# Recognising a basic surface on a DUF3010 protein

Lysine and arginine pose a double problem for a binder: their tips are charged and well hydrated, while their stems are flexible hydrocarbon. The site considered here, on a DUF3010 domain-containing protein from Gammaproteobacteria, scatters such residues around a methionine-bearing loop and a glutamine-bearing helix. A partner must cover the nonpolar parts while compensating polar groups for the water they lose.

Target sequence: MDKICGVELKGSEAIIVLLKKNGAVYEYVDIEPRKIKLGDDESSDHVKSFFETFQNFARQHNIDVIVIKKRAHKGKMAGGAISFKMESLIQLNGIAEVSFVTGQGIAAAEKRDPFKLPANINKYQEESFKSASLYIRKLNA

The starting design is a helical minibinder of 88 residues: SDYPEEERAEIKRRIREFFYYLFGNDEDIDEEILELLSEGVEWTDDDFRFMRRLDLNEIEEYEERIDEDDEELREELRRQREFLEEIQ

Structure prediction before any mutation:
């Protein structure tokens, strides 16, 4: 398990953090893209472009696991339709395994041992970083 | 204790009710959280602090997503935040 990609789906964008194993720890890799946008979700070309961009990103970096911060399906906290379209397109990638974490799980893990954010991470990437970091903690348990 | 004995049950009840208000069902609440929300579970001071912080985080996330014109929902979020800020 060498490359782990954390993802938060927000609006019509997938926000991305790449972590790479360096010895016993995983380190943030500051690279582009940091966001992949769906665009018009009623355009077959845009939907295909989102899928191909994500698949190519996963292939180019030899990503082992994509970790998505899960959205609720029902209730006031439910994700929007575009979020679930992006989620499905990422699940279809065929390169990396896809796993899920929840915001509640991230909060519980942070209570036990606060996540140490890299100094060079963008603020909008913090939830994606924590998503990948939580998955890593579960691997080491 | 930061959470006086006479207030603990009411604080837990209000946090529990608001969680179900936001999520609407057990299926979208993690098992670990559901366990803390159970009626027979006594919370330590750390549990109160954690659940308070989690409830505030959920409010913040929801506020980023709600329609600006939904005044009833905004008032309910404000009321809950005010409660949570009072109990530390």
């Amino acid at each position: 398990m060498d490359k782990i990609c954390g993802v938060e789906l927000k609006g019509s964008e997938a926000i991305i953090v790449l972590l790479k194993k360096n010895g016993a720890v995983y380190e943030y890799v500051d690279i582009e893209p940091r966001k992949i946008k769906l665009g018009d979700d009623e355009s077959s070309d845009h939907v295909k472009s989102f899928f191909e961009t994500f698949q190519n990103f996963a292939r180019q970096h030899n990503i082992d696991v994509i970790v998505i911060k899960k959205r609720a399906h029902k209730g006031k906290m439910a994700g929007g339709a575009i979020s679930f379209k992006m989620e499905s397109l990422i699940q279809l990638n065929g390169i990396a395994e896809v796993s899920f974490v929840t915001g509640q799980g991230i909060a519980a893990a942070e209570k036990r041992d606060p996540f140490k954010l890299p100094a060079n991470i963008n603020k909008y990437q913090e939830e994606s970083f924590k998503s990948a970091s939580l998955y890593i903690r579960k691997l080491n348990a | 204790s930061d959470y006086p004995e006479e207030e603990r049950a009411e604080i837990k009840r209000r946090i529990r009710e608001f969680f179900y208000y936001l999520f609407g069902n057990d299926e979208d609440i993690d098992e670990e959280i559901l366990e803390l929300l159970s009626e027979g579970v006594e919370w330590t001071d750390d549990d109160f602090r954690f659940m308070r912080r989690l409830d505030l985080n959920e409010i913040e996330e929801y506020e980023e997503r709600i329609d600006e014109d939904d005044e009833e929902l905004r008032e309910e979020l404000r009321r809950q935040r005010e409660f949570l800020e009072e109990i530390q």

All structures and binding effects described here are predicted by computation, and none has been measured. Each mutant carries substitutions in the binder and is compared with the incumbent, the best design up to that point.

## The Lys76–Met77 loop and its surroundings

The first mutant, E61K with R65N, is predicted to impair binding. In the binder's third helix, Glu61 forms a salt bridge with target Lys69, while Arg65 hydrogen-bonds to the target backbone from Lys76 to Ala78. The mutant cannot be placed reliably on the target. A lysine facing Lys69 is a plausible liability, although the two effects are not separated.

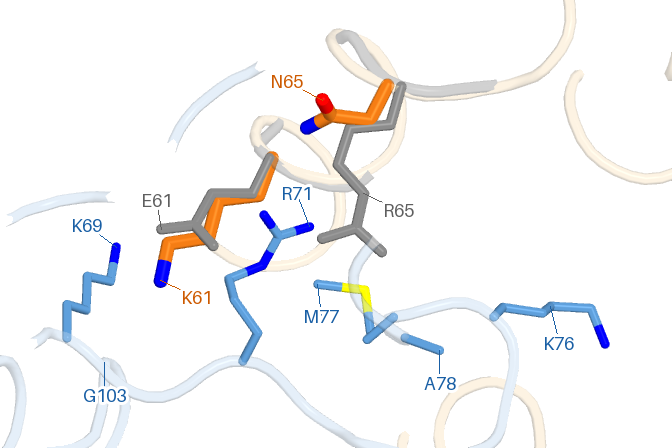
E61K and R65N laid onto the incumbent's pose near target Lys69, Arg71 and Lys76 to Ala78, with old side chains gray, new ones orange and target residues blue. Each close-up shows one of several predicted models, with close polar atoms joined by dashes; the discussion ignores those that don't recur across predictions.

L22Y with F50L comes out far behind in the prediction. Leu22, in the binder's first helix, lies against target Met77 and makes backbone hydrogen bonds with Lys76 and Met77. Binder Phe50 covers Ala107, Ala108 and Lys111 on the target helix. No dependable complex emerges, perhaps because one nonpolar contact is crowded while the other is thinned.

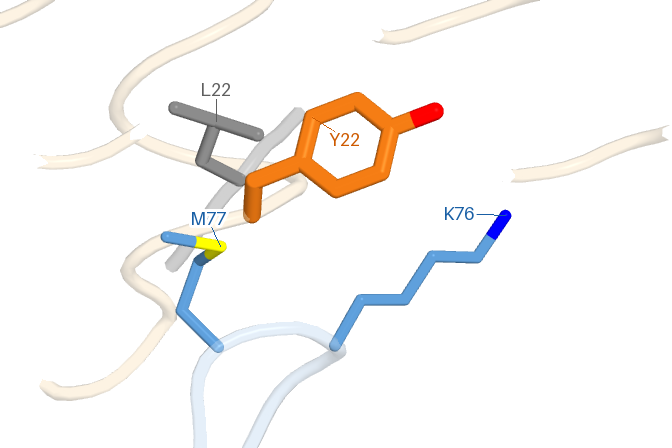
L22Y beside target Lys76 and Met77.

Together, E27R and Y62F are predicted to be neutral, and the starting design stays. Binder loop position 27, previously without a stable partner, gains a hydrogen bond from its backbone to target Lys70. Phe62 in the third helix rests on target Lys76 and Met77 just as the tyrosine does, suggesting that the hydroxyl adds little.

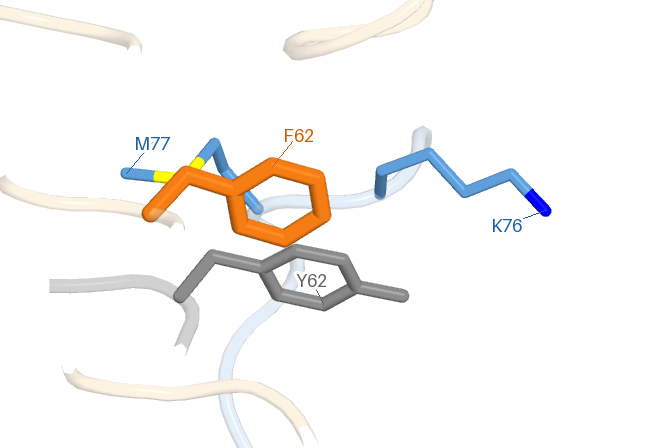
Y62F beside target Lys76 and Met77.

The mutant carrying F19Y and I29K is much less likely to bind, by the model. Binder Phe19 in the first helix and Ile29 in the following loop only graze target Gln104. Both substitutions add polarity, but such marginal contacts do not explain the size of the loss, and the mutant's placement is uncertain.

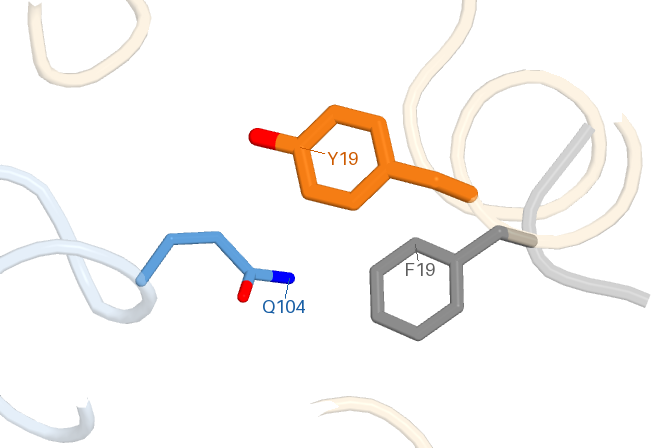
F19Y near target Gln104.

Pairing Y21H with Y62E is predicted to be deleterious. Both binder tyrosines lean on target Lys76, and Tyr62 also meets Met77. Although glutamate could in principle pair with the lysine, no convincing bound arrangement appears. Lost nonpolar cover, or a charge placed beside the methionine, may be responsible.

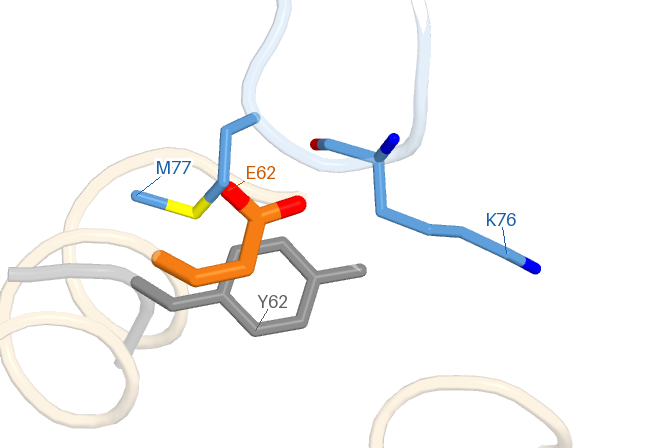
Y62E beside target Lys76 and Met77.

E58A with Y62T is predicted to improve binding greatly, and this mutant becomes the incumbent. In the binder's third helix, Glu58 only brushes target Met77 and Gln104, whereas Ala58 settles against Met77. Thr62 has much less contact with the target loop than the tyrosine, while binder Glu61 now reaches Met77 and binder Arg65 lies against target Arg71. Smaller side chains may let the helix seat more closely, and alanine is a more natural neighbour for methionine than a carboxylate, but the credit belongs to the pair.

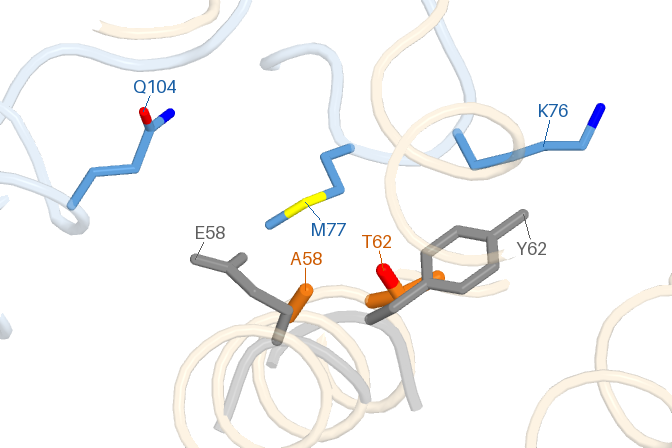
E58A and Y62T with target Lys76, Met77 and Gln104.

## The polar flanks at Gln104, Arg112 and Arg71

I29H with R65N comes out ahead in the prediction, and both are carried forward. Binder His29 turns a glancing contact with target Gln104 into a hydrogen bond. Binder Asn65 keeps the bond to the backbone of target Ala78 while removing a positive charge beside Arg71. Either change could outweigh the accompanying losses, which include the backbone bonds of binder Leu22. Since R65N also appears in the first mutant, suspicion there falls more heavily on E61K.

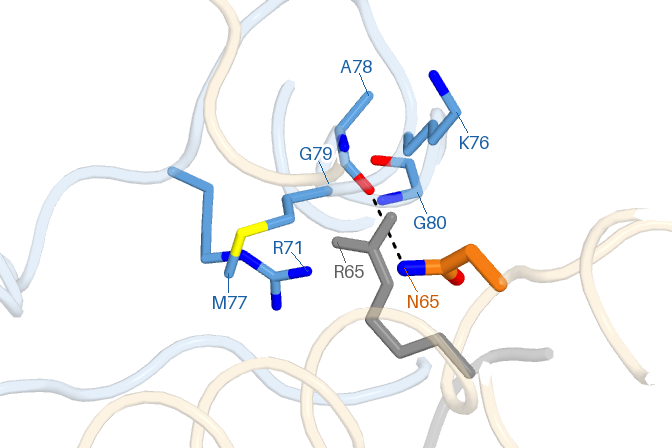
R65N near target Arg71 and the loop from Lys76 to Gly80.

Adding E32D and G40D is predicted to be beneficial, giving a new incumbent. In the binder's second helix, Asp32 retains the salt bridge to target Arg112 but gives up the glutamate's packing against it. Binder loop position 40 has no persistent target contact in either form. Extra negative charge may suit this basic site, but the contacts themselves do not account for the gain.

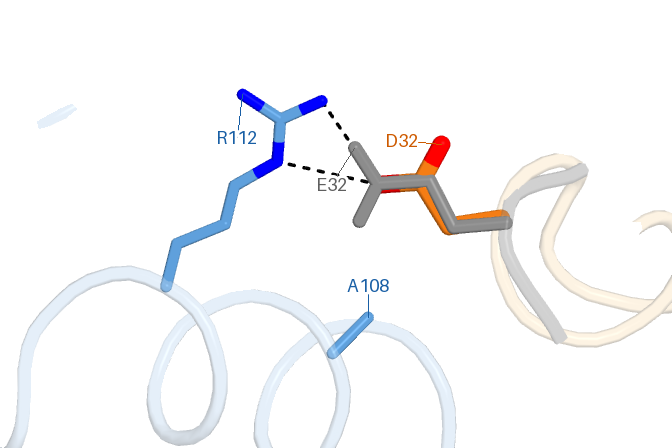
E32D with target Ala108 and Arg112.

T62Y and N65R, which restore two starting residues, are predicted to impair binding severely. The incumbent's Thr62 now rests on target Lys76, and its Asn65 bonds to the Ala78 backbone. The mutant has no trustworthy docked structure. Renewed bulk at the loop and renewed repulsion from target Arg71 are both reasonable explanations.

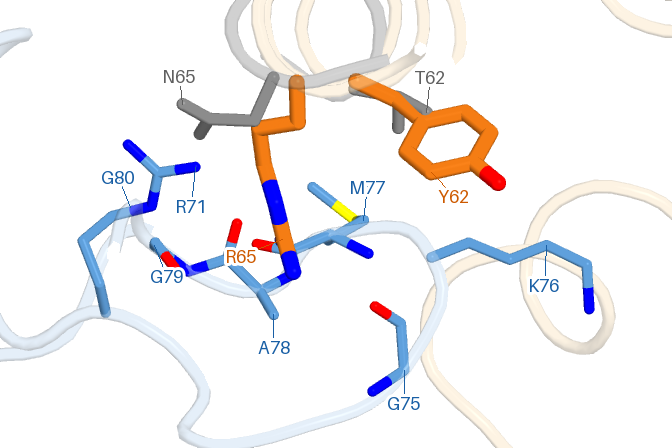
T62Y and N65R laid onto the incumbent's pose near target Arg71 and Gly75 to Gly80.

With F19S and T62W, the design is far less likely to bind, by the model. Binder Phe19 by this stage sits against target Gln104, a contact that serine is probably too short to keep. Tryptophan, conversely, may overfill the space that Thr62 occupies beside target Lys76. The mutant's position is too uncertain to confirm either idea.

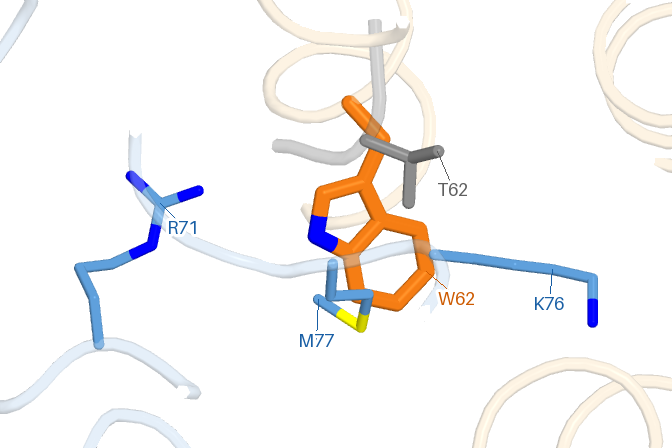
T62W laid onto the incumbent's pose beside target Arg71, Lys76 and Met77.

## The Lys10–Arg71 patch and the neighbouring glycines

The combination of I33F and E64D is predicted to be strongly deleterious. Ile33 in the binder's second helix contacts target Gln104, and Glu64 in the third forms salt bridges with target Lys10 and Arg71. No reliable complex is found for the mutant. Aspartate preserves charge but shortens reach, which may matter here, while phenylalanine may crowd the glutamine.

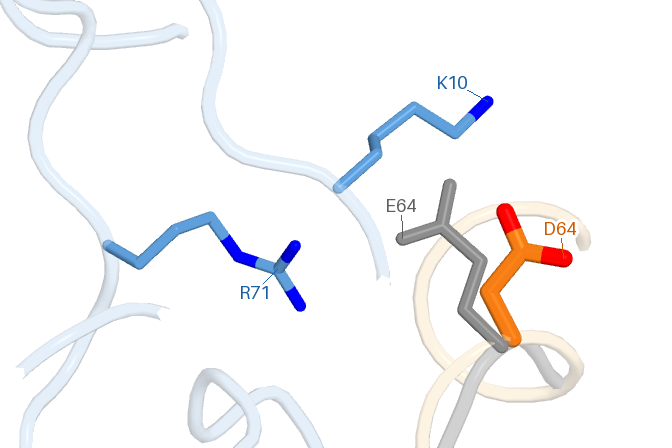
E64D laid onto the incumbent's pose near target Lys10 and Arg71.

E64S with L73G falls far behind in the prediction. Binder Ser64 loses the bridges to target Lys10 and Arg71, and Gly73 in the fourth helix loses the leucine's contact with target Lys76. Hydrogen bonds from binder Tyr21 and Asn65 to the target loop also disappear, as does the packing of binder Leu22 on Lys76. Trimming these side chains appears to loosen the wider interface, and glycine may also destabilise its helix.

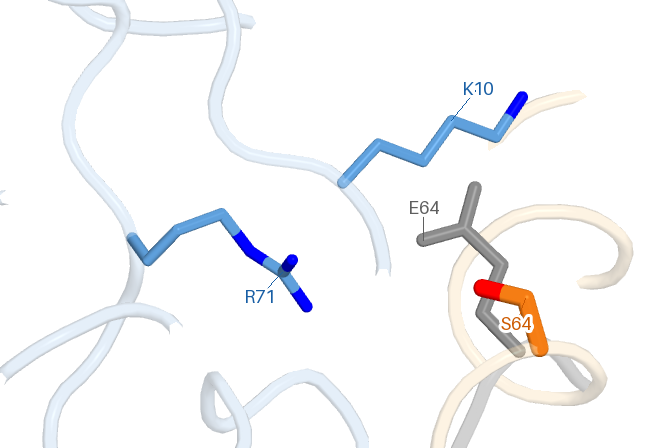
E64S near target Lys10 and Arg71.

D47L and E64Y together are predicted to impair binding sharply. Both remove acids from the binder's third helix, where Asp47 pairs with target Lys111 and Glu64 with target Lys10 and Arg71. Neither replacement can form a salt bridge, which may be why the mutant finds no well-defined position on the target.

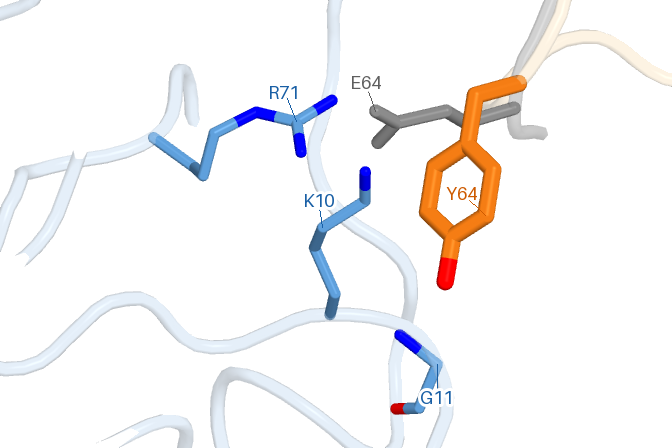
E64Y laid onto the incumbent's pose near target Lys10, Gly11 and Arg71.

A mutant with R53E and N65F is much less likely to bind, by the model. Binder position 53 makes no lasting target contact with either charge. Phe65 spreads over target Arg71, Gly79 and Gly80 but forfeits the hydrogen bond to Ala78, and binder Glu61 loses its packing and salt bridge with Arg71. The ring's added surface seems a poor exchange for these polar interactions, though R53E may contribute indirectly.

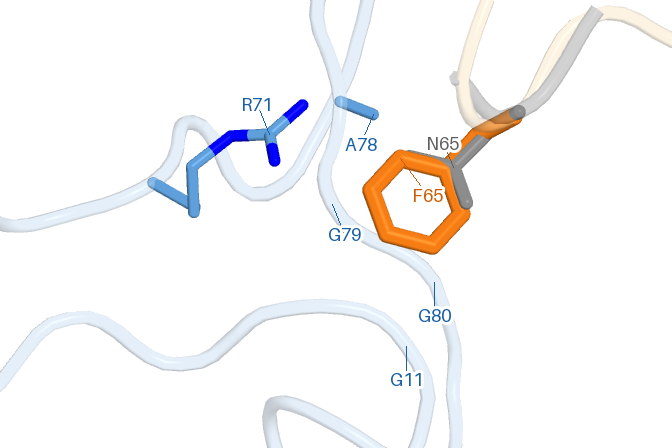
N65F with target Arg71 and Ala78 to Gly80.

When N65F is paired with H29T instead, the mutant comes out behind in the prediction. Binder Thr29 touches target Gln104 without the histidine's hydrogen bond. Phe65 again trades the Ala78 bond for packing, now extending to target Ile82. Binder Glu61 and Glu64 gain hydrogen bonds involving backbone but lose their respective bridges to target Lys69 and Lys10. Both Phe65 mutants thus show disturbed ion pairs nearby, which implicates the ring without isolating it.

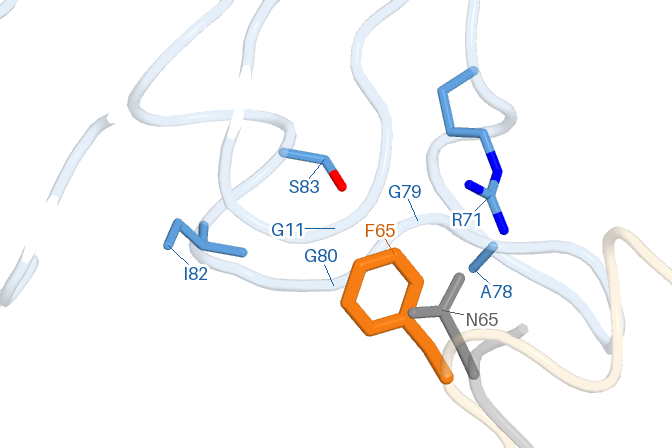
N65F with target Arg71, Ala78 to Gly80 and Ile82.

## Around the Lys76 side chain

H29F with L73F is predicted to be highly deleterious. Phenylalanine cannot reproduce the hydrogen bond between binder His29 and target Gln104, and at position 73 a rigid ring may fit against target Lys76 less readily than leucine. These remain inferences from the incumbent, since the mutant's binding geometry is unresolved.

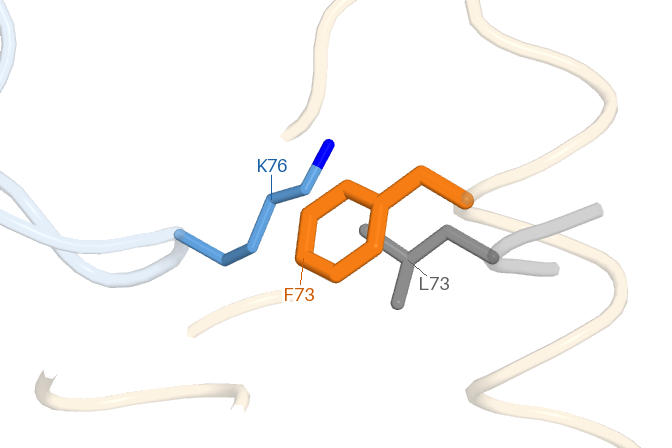
L73F beside target Lys76.

T62Y with L73D comes out far behind in the prediction. The local contacts look attractive: binder Tyr62 covers target Lys76 and Met77, Asp73 replaces the leucine's packing with a salt bridge to Lys76, and Leu22 regains a backbone bond to Met77. Elsewhere, however, binder Tyr21 loses its hydrogen bond to Lys76, and binder Phe23 and Glu61 no longer pack against target Gln104 and Arg71, respectively. The new contacts may come at the expense of the overall fit.

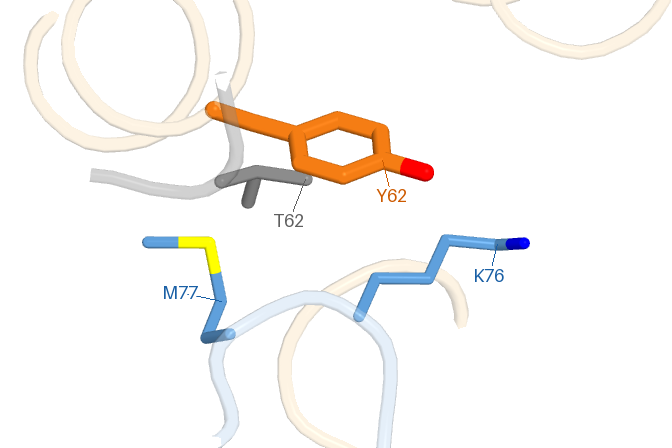
T62Y beside target Lys76 and Met77.

## The interface as a whole

The best design carries I29H, E32D, G40D, E58A, Y62T and R65N. It comes out far ahead of the starting design in the prediction, and its interface is modelled with confidence.

Final sequence: SDYPEEERAEIKRRIREFFYYLFGNDEDHDEDILELLSEDVEWTDDDFRFMRRLDLNAIEETEENIDEDDEELREELRRQREFLEEIQ

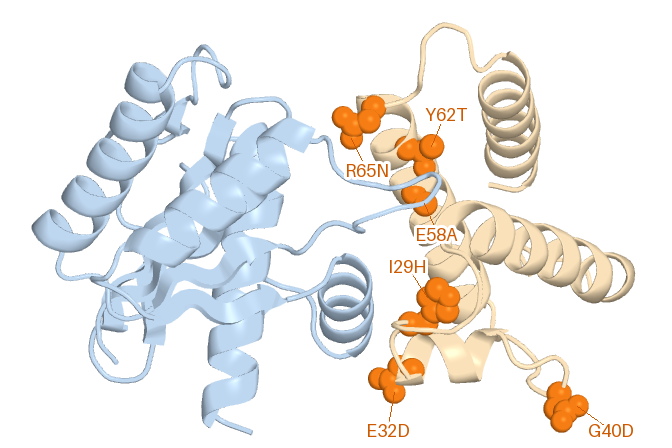
The final complex, with the target pale blue, the binder pale orange and side chains that differ from the start as orange spheres.

The predictions favor a binder that gives the target's Lys76–Met77 loop close nonpolar cover. Binder Tyr21, Leu22, Phe23 and Leu73 supply it, together with small residues at 58 and 62, here alanine and threonine. On the target helix, Gln104 is surrounded by binder Phe19, Phe23 and Ile33, with hydrogen bonds from His29 and the Asp30 backbone, while binder Phe50 covers target Ala107 and Lys111.

Around these contacts, the favored pattern sets binder acids against target bases: Asp32 with Arg112, Asp47 with Lys111, Glu61 with Lys69 and Arg71, and Glu64 with Lys10 and Arg71. Every mutant that replaces Glu64 falls far behind, even the one with aspartate. At 65, the preference is for a compact, neutral side chain that can hydrogen-bond to the target's Ala78 backbone.

Because the substitutions come in pairs, these assignments to single positions remain inferences. Within that limit, the predictions favor avoiding positive charge at 61 and 65, aromatic bulk at 62 and 65, loss of the hydrogen bond at 29, and any new contact gained at the cost of the surrounding packing and salt bridges.